Engineer: The target is a bacterial RNA-binding protein: MMEVYINDDFIKLQQVLKLARLVDEGSQAKFVINEGLVKLNGNICTQRGKKVVPGDKVYYDGNTVTVLKK

The starting nanobody, numbered sequentially like the target, is: EVQLLESGGGEVQPGGSLRLSCAASGFDIRGTYLSWYRQAPGKQREWVSTISFKGSANYAESVKGRFTISRDNAKNTLYLQMSSLRAEDTAVYYCAKRRGFSRSYDGLADAYWGQGTLVTVKP

This is the structural model for those sequences.
Amino acid sequence: MMEVYINDDFIKLQQVLKLARLVDEGSQAKFVINEGLVKLNGNICTQRGKKVVPGDKVYYDGNTVTVLKK
Amino acid sequence: EVQLLESGGGEVQPGGSLRLSCAASGFDIRGTYLSWYRQAPGKQREWVSTISFKGSANYAESVKGRFTISRDNAKNTLYLQMSSLRAEDTAVYYCAKRRGFSRSYDGLADAYWGQGTLVTVKP
């Protein structure tokens, strides 16, 4: 179970992966999102700039990350 | 859950070849870094090879030119083709997956490991 906390109203999908330490760098985030390996709230999402809000769940690499407001 | 299962080990004569397999489950290998390590009896586990998410391969100096790391995305399986084997290659071979991003990967604390497969190169 992984959680990331944000101060803003949203965070970009690729930034969720980096904050949760599921990827090494932005190029890996771009690659895995483009390949359809990432789900947002149960659905494949290929938009690395997709706005993710508190309450959203991001799935990648056998992990589910819950985004929460600080 | 992430699981890794090595196979393909065995006994081989010096100069021989073996192909090791690592079947992965619980994740898609396409977007990950995967590595082979080995551990001889009484020694620390040592890095052998890593394949990047883009398919680029890196090798320890001791195995360059003799070992080839590869993967089959459709089978979700990592391979290590070993040739020109030497007695010093005798070890239990492990595949490893990192538990996410790390600037410093020491090979032991932050990885998922398989149970290993024994390679014995006869004298």
């Amino acid at each position: 179970m992984m959680e990331v906390y944000i101060n803003d109203d949203f965070i970009k999908l690729q930034q969720v992966l980096k904050l949760a330490r599921l990827v090494d760098e932005g190029s890996q985030a771009k690659f895995v999102i483009n390949e359809g390996l990432v789900k947002l709230n149960g659905n494949i999402c290929t938009q690395r700039g997709k706005k993710v809000v508190p309450g959203d769940k991001v799935y990648y690499d056998g992990n589910t990350v819950t985004v929460l407001k600080k | 859950e992430v699981q890794l299962l090595e196979s393909g080990g065995g006994e081989v004569q010096p100069g021989g070849s073996l192909r090791l397999s690592c079947a992965a489950s619980g994740f898609d290998i396409r977007g990950t870094y995967l590595s082979w390590y080995r551990q001889a009896p009484g020694k620390q586990r040592e890095w052998v090879s890593t394949i990047s998410f883009k398919g680029s391969a890196n090798y320890a100096e001791s195995v360059k030119g003799r070992f080839t790391i590869s993967r089959d995305n459709a089978k979700n399986t990592l391979y290590l083709q070993m040739s020109s084997l030497r007695a010093e290659d005798t070890a239990v071979y492990y595949c490893a997956k990192r538990r996410g991003f790390s600037r410093s990967y020491d090979g032991l604390a932050d990885a998922y490991w398989g149970q290993g497969t024994l390679v014995t190169v006869k004298p």

Analyst: No binder here has been made or tested, so all structures and binding effects are predictions.

Engineer: If we introduce K97G, R98K and G100A, should the binder improve?

Analyst: No, expect a decline. In CDR3, Lys97 forms a salt bridge with target Asp61, Gly100 grazes target Arg21 and Leu22, and Arg98 has no steady partner. Glycine cannot keep that bridge, but the mutant has no reliable pose, so the cause is uncertain.

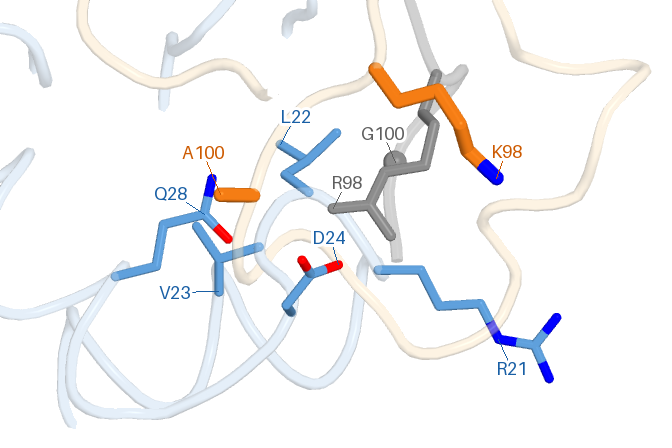
R98K and G100A, overlaid on the incumbent's pose near target Arg21 and Leu22, with old side chains gray, new ones orange and target residues blue. Here and below, any dashes link polar atoms that lie close in one sampled model; only those that persist from model to model count as bonds in the text.

Engineer: Do G26N, R30W and G31I affect binding at all?

Analyst: Yes, they are predicted to weaken it. In CDR1, Gly26 skims the target, Arg30 pairs with target Glu35, and the Gly31 backbone hydrogen-bonds to target Gln28 and Tyr60. The mutant's placement is uncertain, though a branched side chain might crowd that close backbone approach.

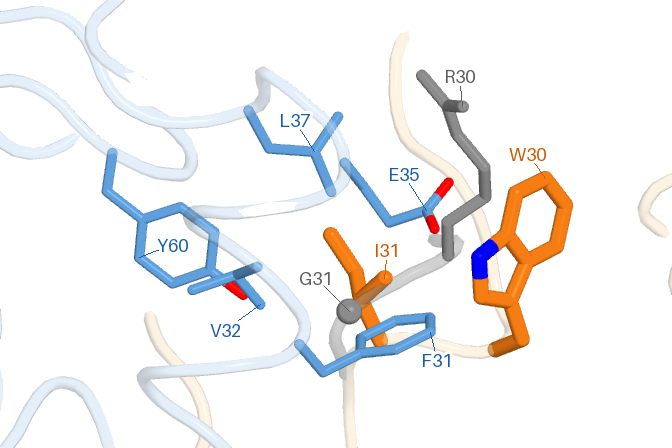
G31I and R30W near target Glu35, Leu37 and Tyr60.

Engineer: What would you expect from T32I and F53L?

Analyst: Predicted binding is weaker. Phe53 in CDR2 rests against Ser27, Gln28 and Phe31 of a target helix, while binder Thr32 makes only glancing contact. Leucine may cover that helix less well than a flat ring, but no dependable pose confirms this.

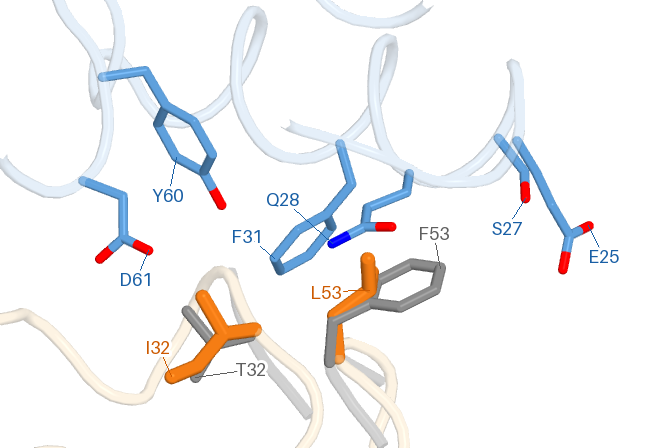
F53L and T32I near target Ser27, Gln28 and Phe31.

Engineer: Would G31N, T32G and F53P improve the binder?

Analyst: No, a decline is expected. The new contacts are unresolved. The binder loses its Phe53 ring, and changing glycines and adding proline could reshape both loops, including the backbone that meets target Gln28 and Tyr60.

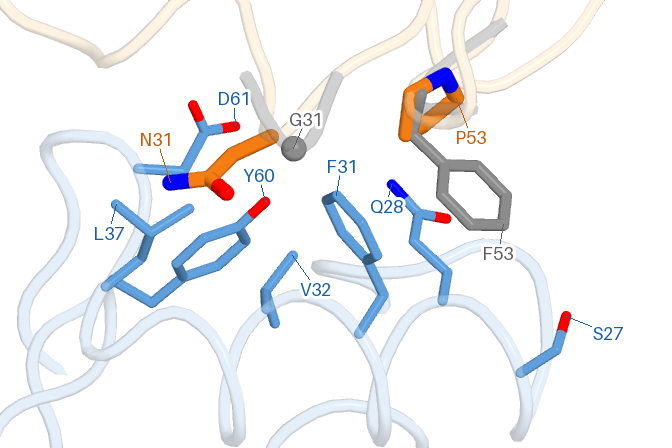
G31N and F53P, overlaid on the incumbent's pose near target Gln28, Phe31 and Tyr60.

Engineer: Do F27H and K97N do anything to binding?

Analyst: Not really, the prediction is neutral and the incumbent stays. Binder Phe27 lies against target Asp61, and Lys97 pairs with its charge. The mutant cannot be placed confidently, so contacts don't explain the result, but the Lys97 charge may be dispensable here.

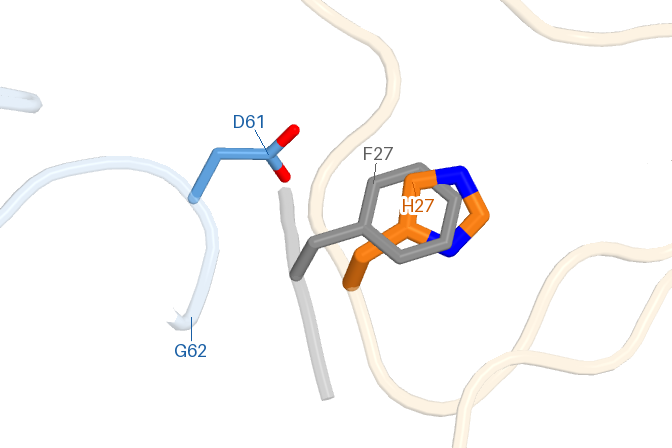
F27H near target Asp61 and Gly62.

Engineer: What should F53Y and F101K do to predicted binding strength?

Analyst: Probably nothing, so neither is kept. Tyr53 preserves the helix packing and adds a hydrogen bond to target Ser27. Lys101 loses Phe101's backbone bond to target Arg21 and its packing against target Val23 and Asp24, and puts a positive charge near that arginine. A gain and a loss may cancel.

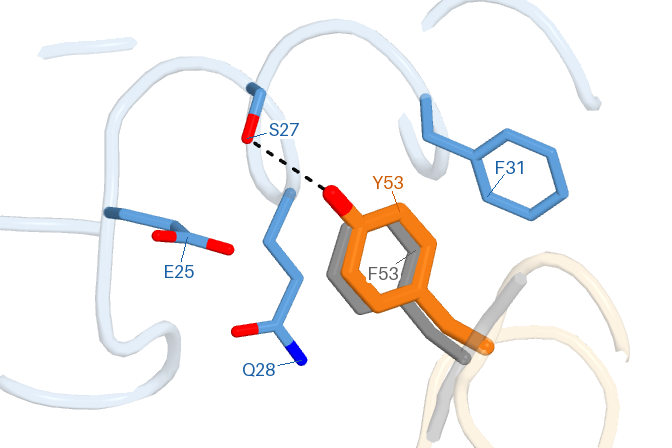
F53Y near target Ser27, Gln28 and Phe31.

Engineer: If we introduce F27R, R98N and R103P, should we expect improvement?

Analyst: Yes, a large improvement is expected, and this becomes the incumbent. Arg27 keeps the packing against target Asp61 and adds a salt bridge, a natural match for an acidic loop. Asn98 and Pro103 replace unengaged arginines and just brush the target. Binder Tyr33 gains a hydrogen bond to target Asp24 and packing against Gln28, while binder Asp28 leaves target Leu37. No single edit can take the credit.

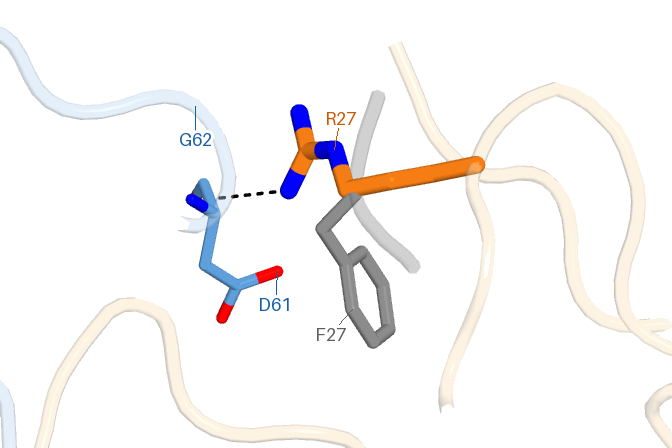
F27R near target Asp61 and Gly62.

Engineer: Do R30H, G31F and F101W change binding?

Analyst: Yes, predicted binding is far weaker, with no trustworthy pose. The edits affect Arg30's bridge to target Glu35 and the backbone bonds of binder Gly31 and Phe101. Larger rings may not fit where the backbone comes so close.

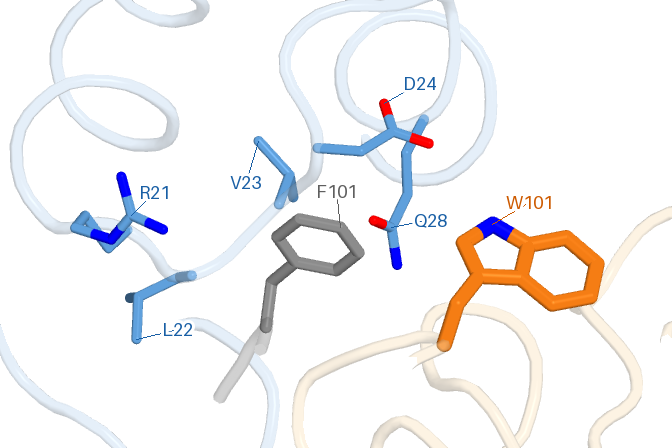
F101W, overlaid on the incumbent's pose near target Arg21, Val23 and Asp24.

Engineer: What do you expect of R30Y, T32N and Y33N?

Analyst: They are expected to weaken binding substantially. Arg30 loses its charge, and asparagine is likely too short to reproduce Tyr33's contacts with target Asp24 and Gln28. Thr32 has little contact to lose. The mutant's position is unclear, so this is inference.

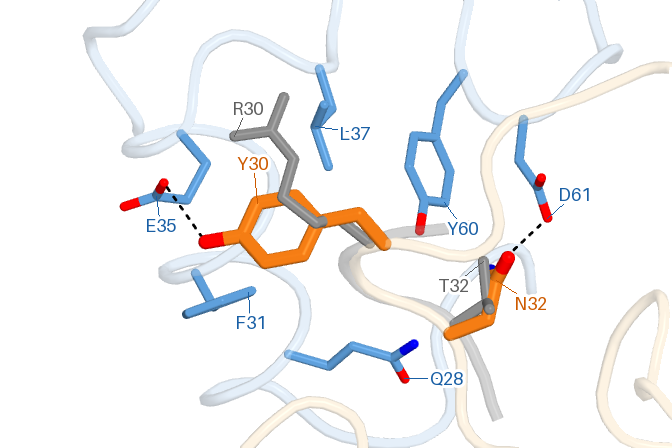
R30Y and T32N near target Gln28, Glu35 and Leu37.

Engineer: Should R30I, G100L and F101Y improve the binder?

Analyst: Yes, improvement is expected, and all three carry forward. Ile30 trades the salt bridge for packing against target Phe31, Glu35 and Leu37, suggesting that this partly nonpolar patch needs no countercharge. Leu100 lies against target Arg21, which glycine only grazes. Tyr101 retains the backbone bond to that arginine and the packing against target Val23 and Asp24.

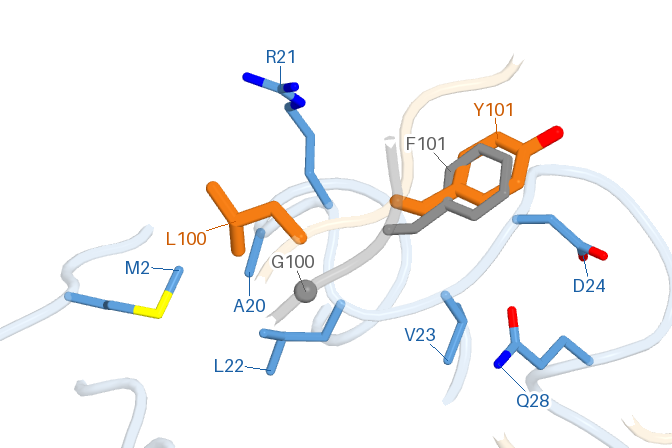
F101Y and G100L near target Arg21, Val23 and Asp24.

Engineer: Do D28T and A109T make any difference?

Analyst: Yes, they strengthen predicted binding, giving a new incumbent. Neither old residue has a steady contact. Thr28 only skims target Leu37, and Thr109 stays unengaged. Binder Arg99 gains a hydrogen bond to target Asn63, so the effect may be indirect; the edited residues' own contacts don't explain it.

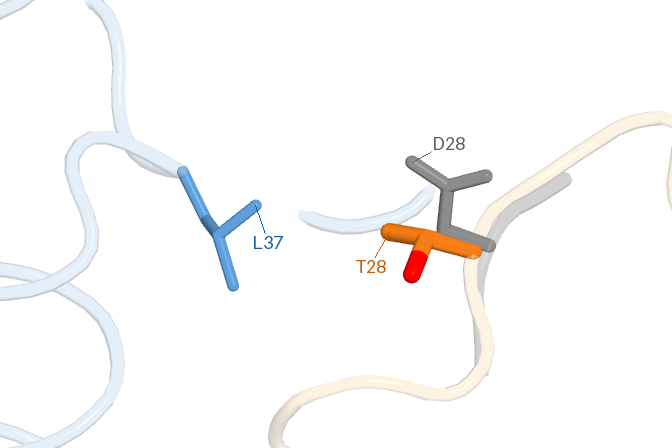
D28T near target Leu37.

Engineer: What would R27F, A57T and Y105P do to binding?

Analyst: The prediction is that they weaken it. Arg27 nestles against target Asp61 and Gly62, bridging to the former, whereas Phe27 hardly reaches Asp61. Arg99's hydrogen bond also disappears. Binder positions 57 and 105 have no steady contact before or after, so the lost charge is a plausible cause, although proline could alter CDR3.

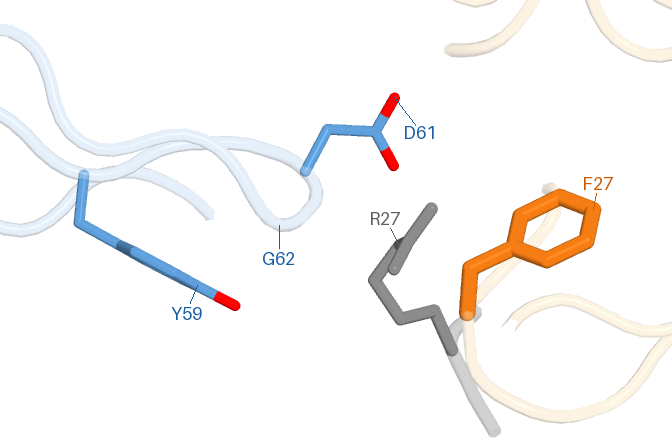
R27F near target Tyr59, Asp61 and Gly62.

Engineer: With F53I, Y101I and S102R, should we expect a better binder?

Analyst: No, expect a steep decline, with no settled pose. The binder gives up the rings that cover the target helix and target Val23 and Asp24, and branched isoleucines may be poor substitutes. Ser102 sits beside target Arg21, so arginine there might also be repelled.

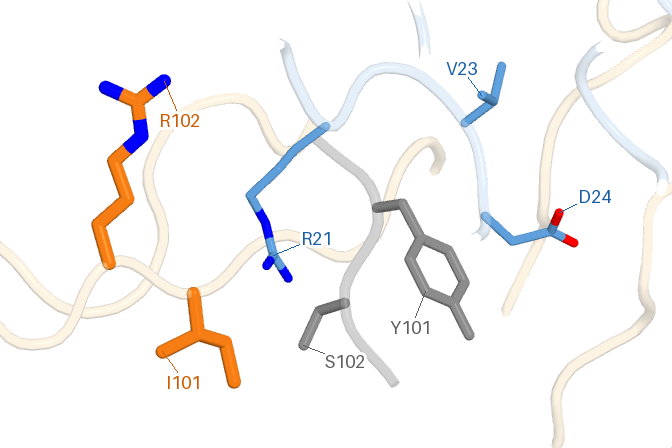
Y101I and S102R, overlaid on the incumbent's pose near target Arg21, Val23 and Asp24.

Engineer: Do R99N and L100W alter binding?

Analyst: Yes, modelled binding weakens sharply. Asn99 loses Arg99's bond to target Asn63. Leu100 touches only lightly in this incumbent, while Trp100 presses against target Leu22 and Asp24. Binder Tyr101 loses its packing against target Val23 and Asp24, perhaps displaced by its bulky neighbour.

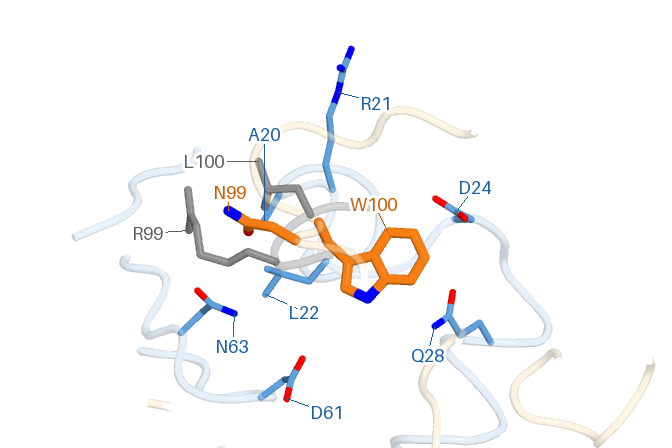
L100W and R99N near target Leu22, Asp24 and Asn63.

Engineer: What effect, if any, would R27K and Y33F have?

Analyst: Computed binding comes out far weaker. Lys27 still lies against target Asp61, but bonds to its backbone instead of forming the salt bridge. Phe33 keeps its contact with target Gln28 but loses Asp24, having no hydroxyl to offer. Arg99's bond goes too. Similar charge and shape seem insufficient when specific polar groups make the contacts.

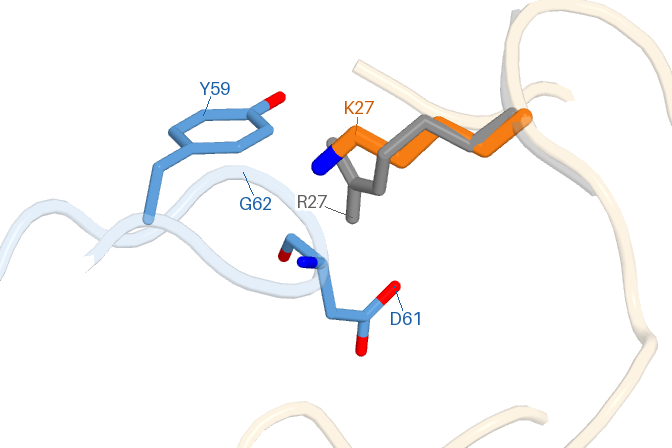
R27K near target Tyr59, Asp61 and Gly62.

Engineer: Would introducing K54S and R99S improve things?

Analyst: No, expect a large decline. Ser54 loses Lys54's faint contact with target Ser27 and Phe31. Ser99 merely brushes target Asn63, apparently too short for arginine's hydrogen bond. Both edits also remove positive charge, and their effects cannot be separated.

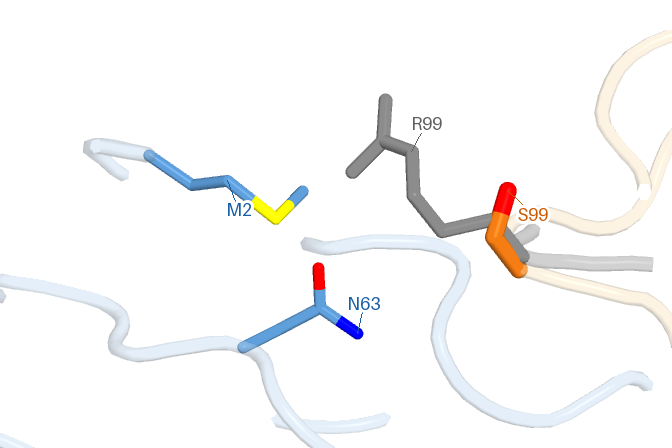
R99S near target Met2 and Asn63.

Engineer: Do T28Y, I30L and F53R do anything to binding?

Analyst: Yes, they are predicted to weaken it greatly. Binder Thr28 and Ile30 sit by target Leu37, and Phe53 covers the helix around target Phe31. Flexible, charged arginine may replace that ring poorly, but without a credible pose any of the edits could be responsible.

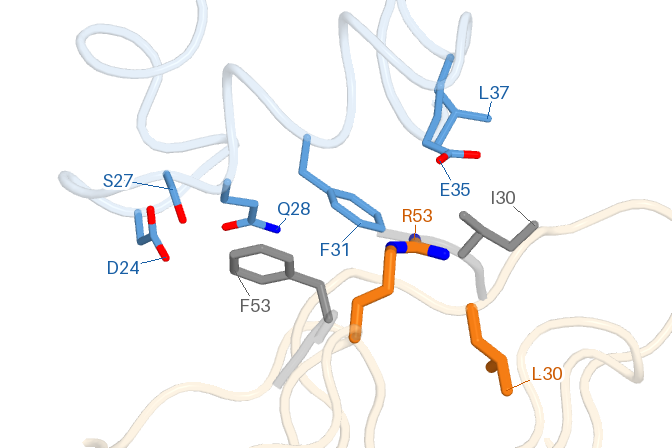
F53R and I30L, overlaid on the incumbent's pose near target Phe31, Glu35 and Leu37.

Engineer: What would you expect L100D and P103Q to do?

Analyst: They are expected to weaken binding considerably. Leu100 lightly touches target Met2, Ala20, Arg21 and Leu22, a largely nonpolar patch. Asp100 only grazes Arg21, with no salt bridge, and Gln103 loses proline's slight contact there. Binder Arg27 gains a bond to the target Asp61 backbone, but Ile30 leaves target Glu35 and Arg99 loses its bond to target Asn63. Without the leucine and rigid proline, CDR3 may settle differently.

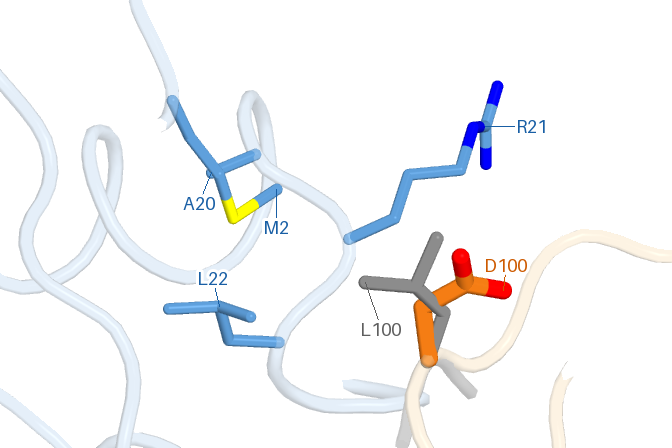
L100D near target Met2, Ala20, Arg21 and Leu22.

Engineer: Which design is best overall?

Analyst: The incumbent carrying F27R, D28T, R30I, R98N, G100L, F101Y, R103P and A109T. It has a confidently modelled interface and is predicted to bind far better than the start: EVQLLESGGGEVQPGGSLRLSCAASGRTIIGTYLSWYRQAPGKQREWVSTISFKGSANYAESVKGRFTISRDNAKNTLYLQMSSLRAEDTAVYYCAKNRLYSPSYDGLTDAYWGQGTLVTVKP

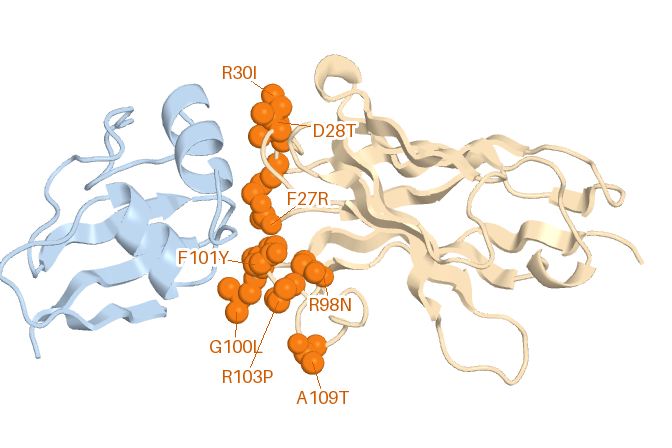
The final complex, with the target pale blue, the binder pale orange and side chains that differ from the start as orange spheres.

Engineer: What does this target want from a binder?

Analyst: The predictions favor arginine at binder position 27 to pair with target Asp61, which Lys97 also bridges, tyrosine at 33 to bond with target Asp24, and arginine at 99 to reach target Asn63. For packing, they favor isoleucine at 30 against target Glu35 and Leu37, an aromatic ring at 53 on the helix, and another at 101 over target Val23 and Asp24. Binder Gly31 supplies backbone bonds to target Gln28 and Tyr60, as Tyr101 does to target Arg21.

They disfavor adding a side chain at 31, losing the ring at 53, shortening 99, putting tryptophan or aspartate at 100, and even the conservative pair R27K and Y33F. Every mutant combines edits, so each preference remains an inference.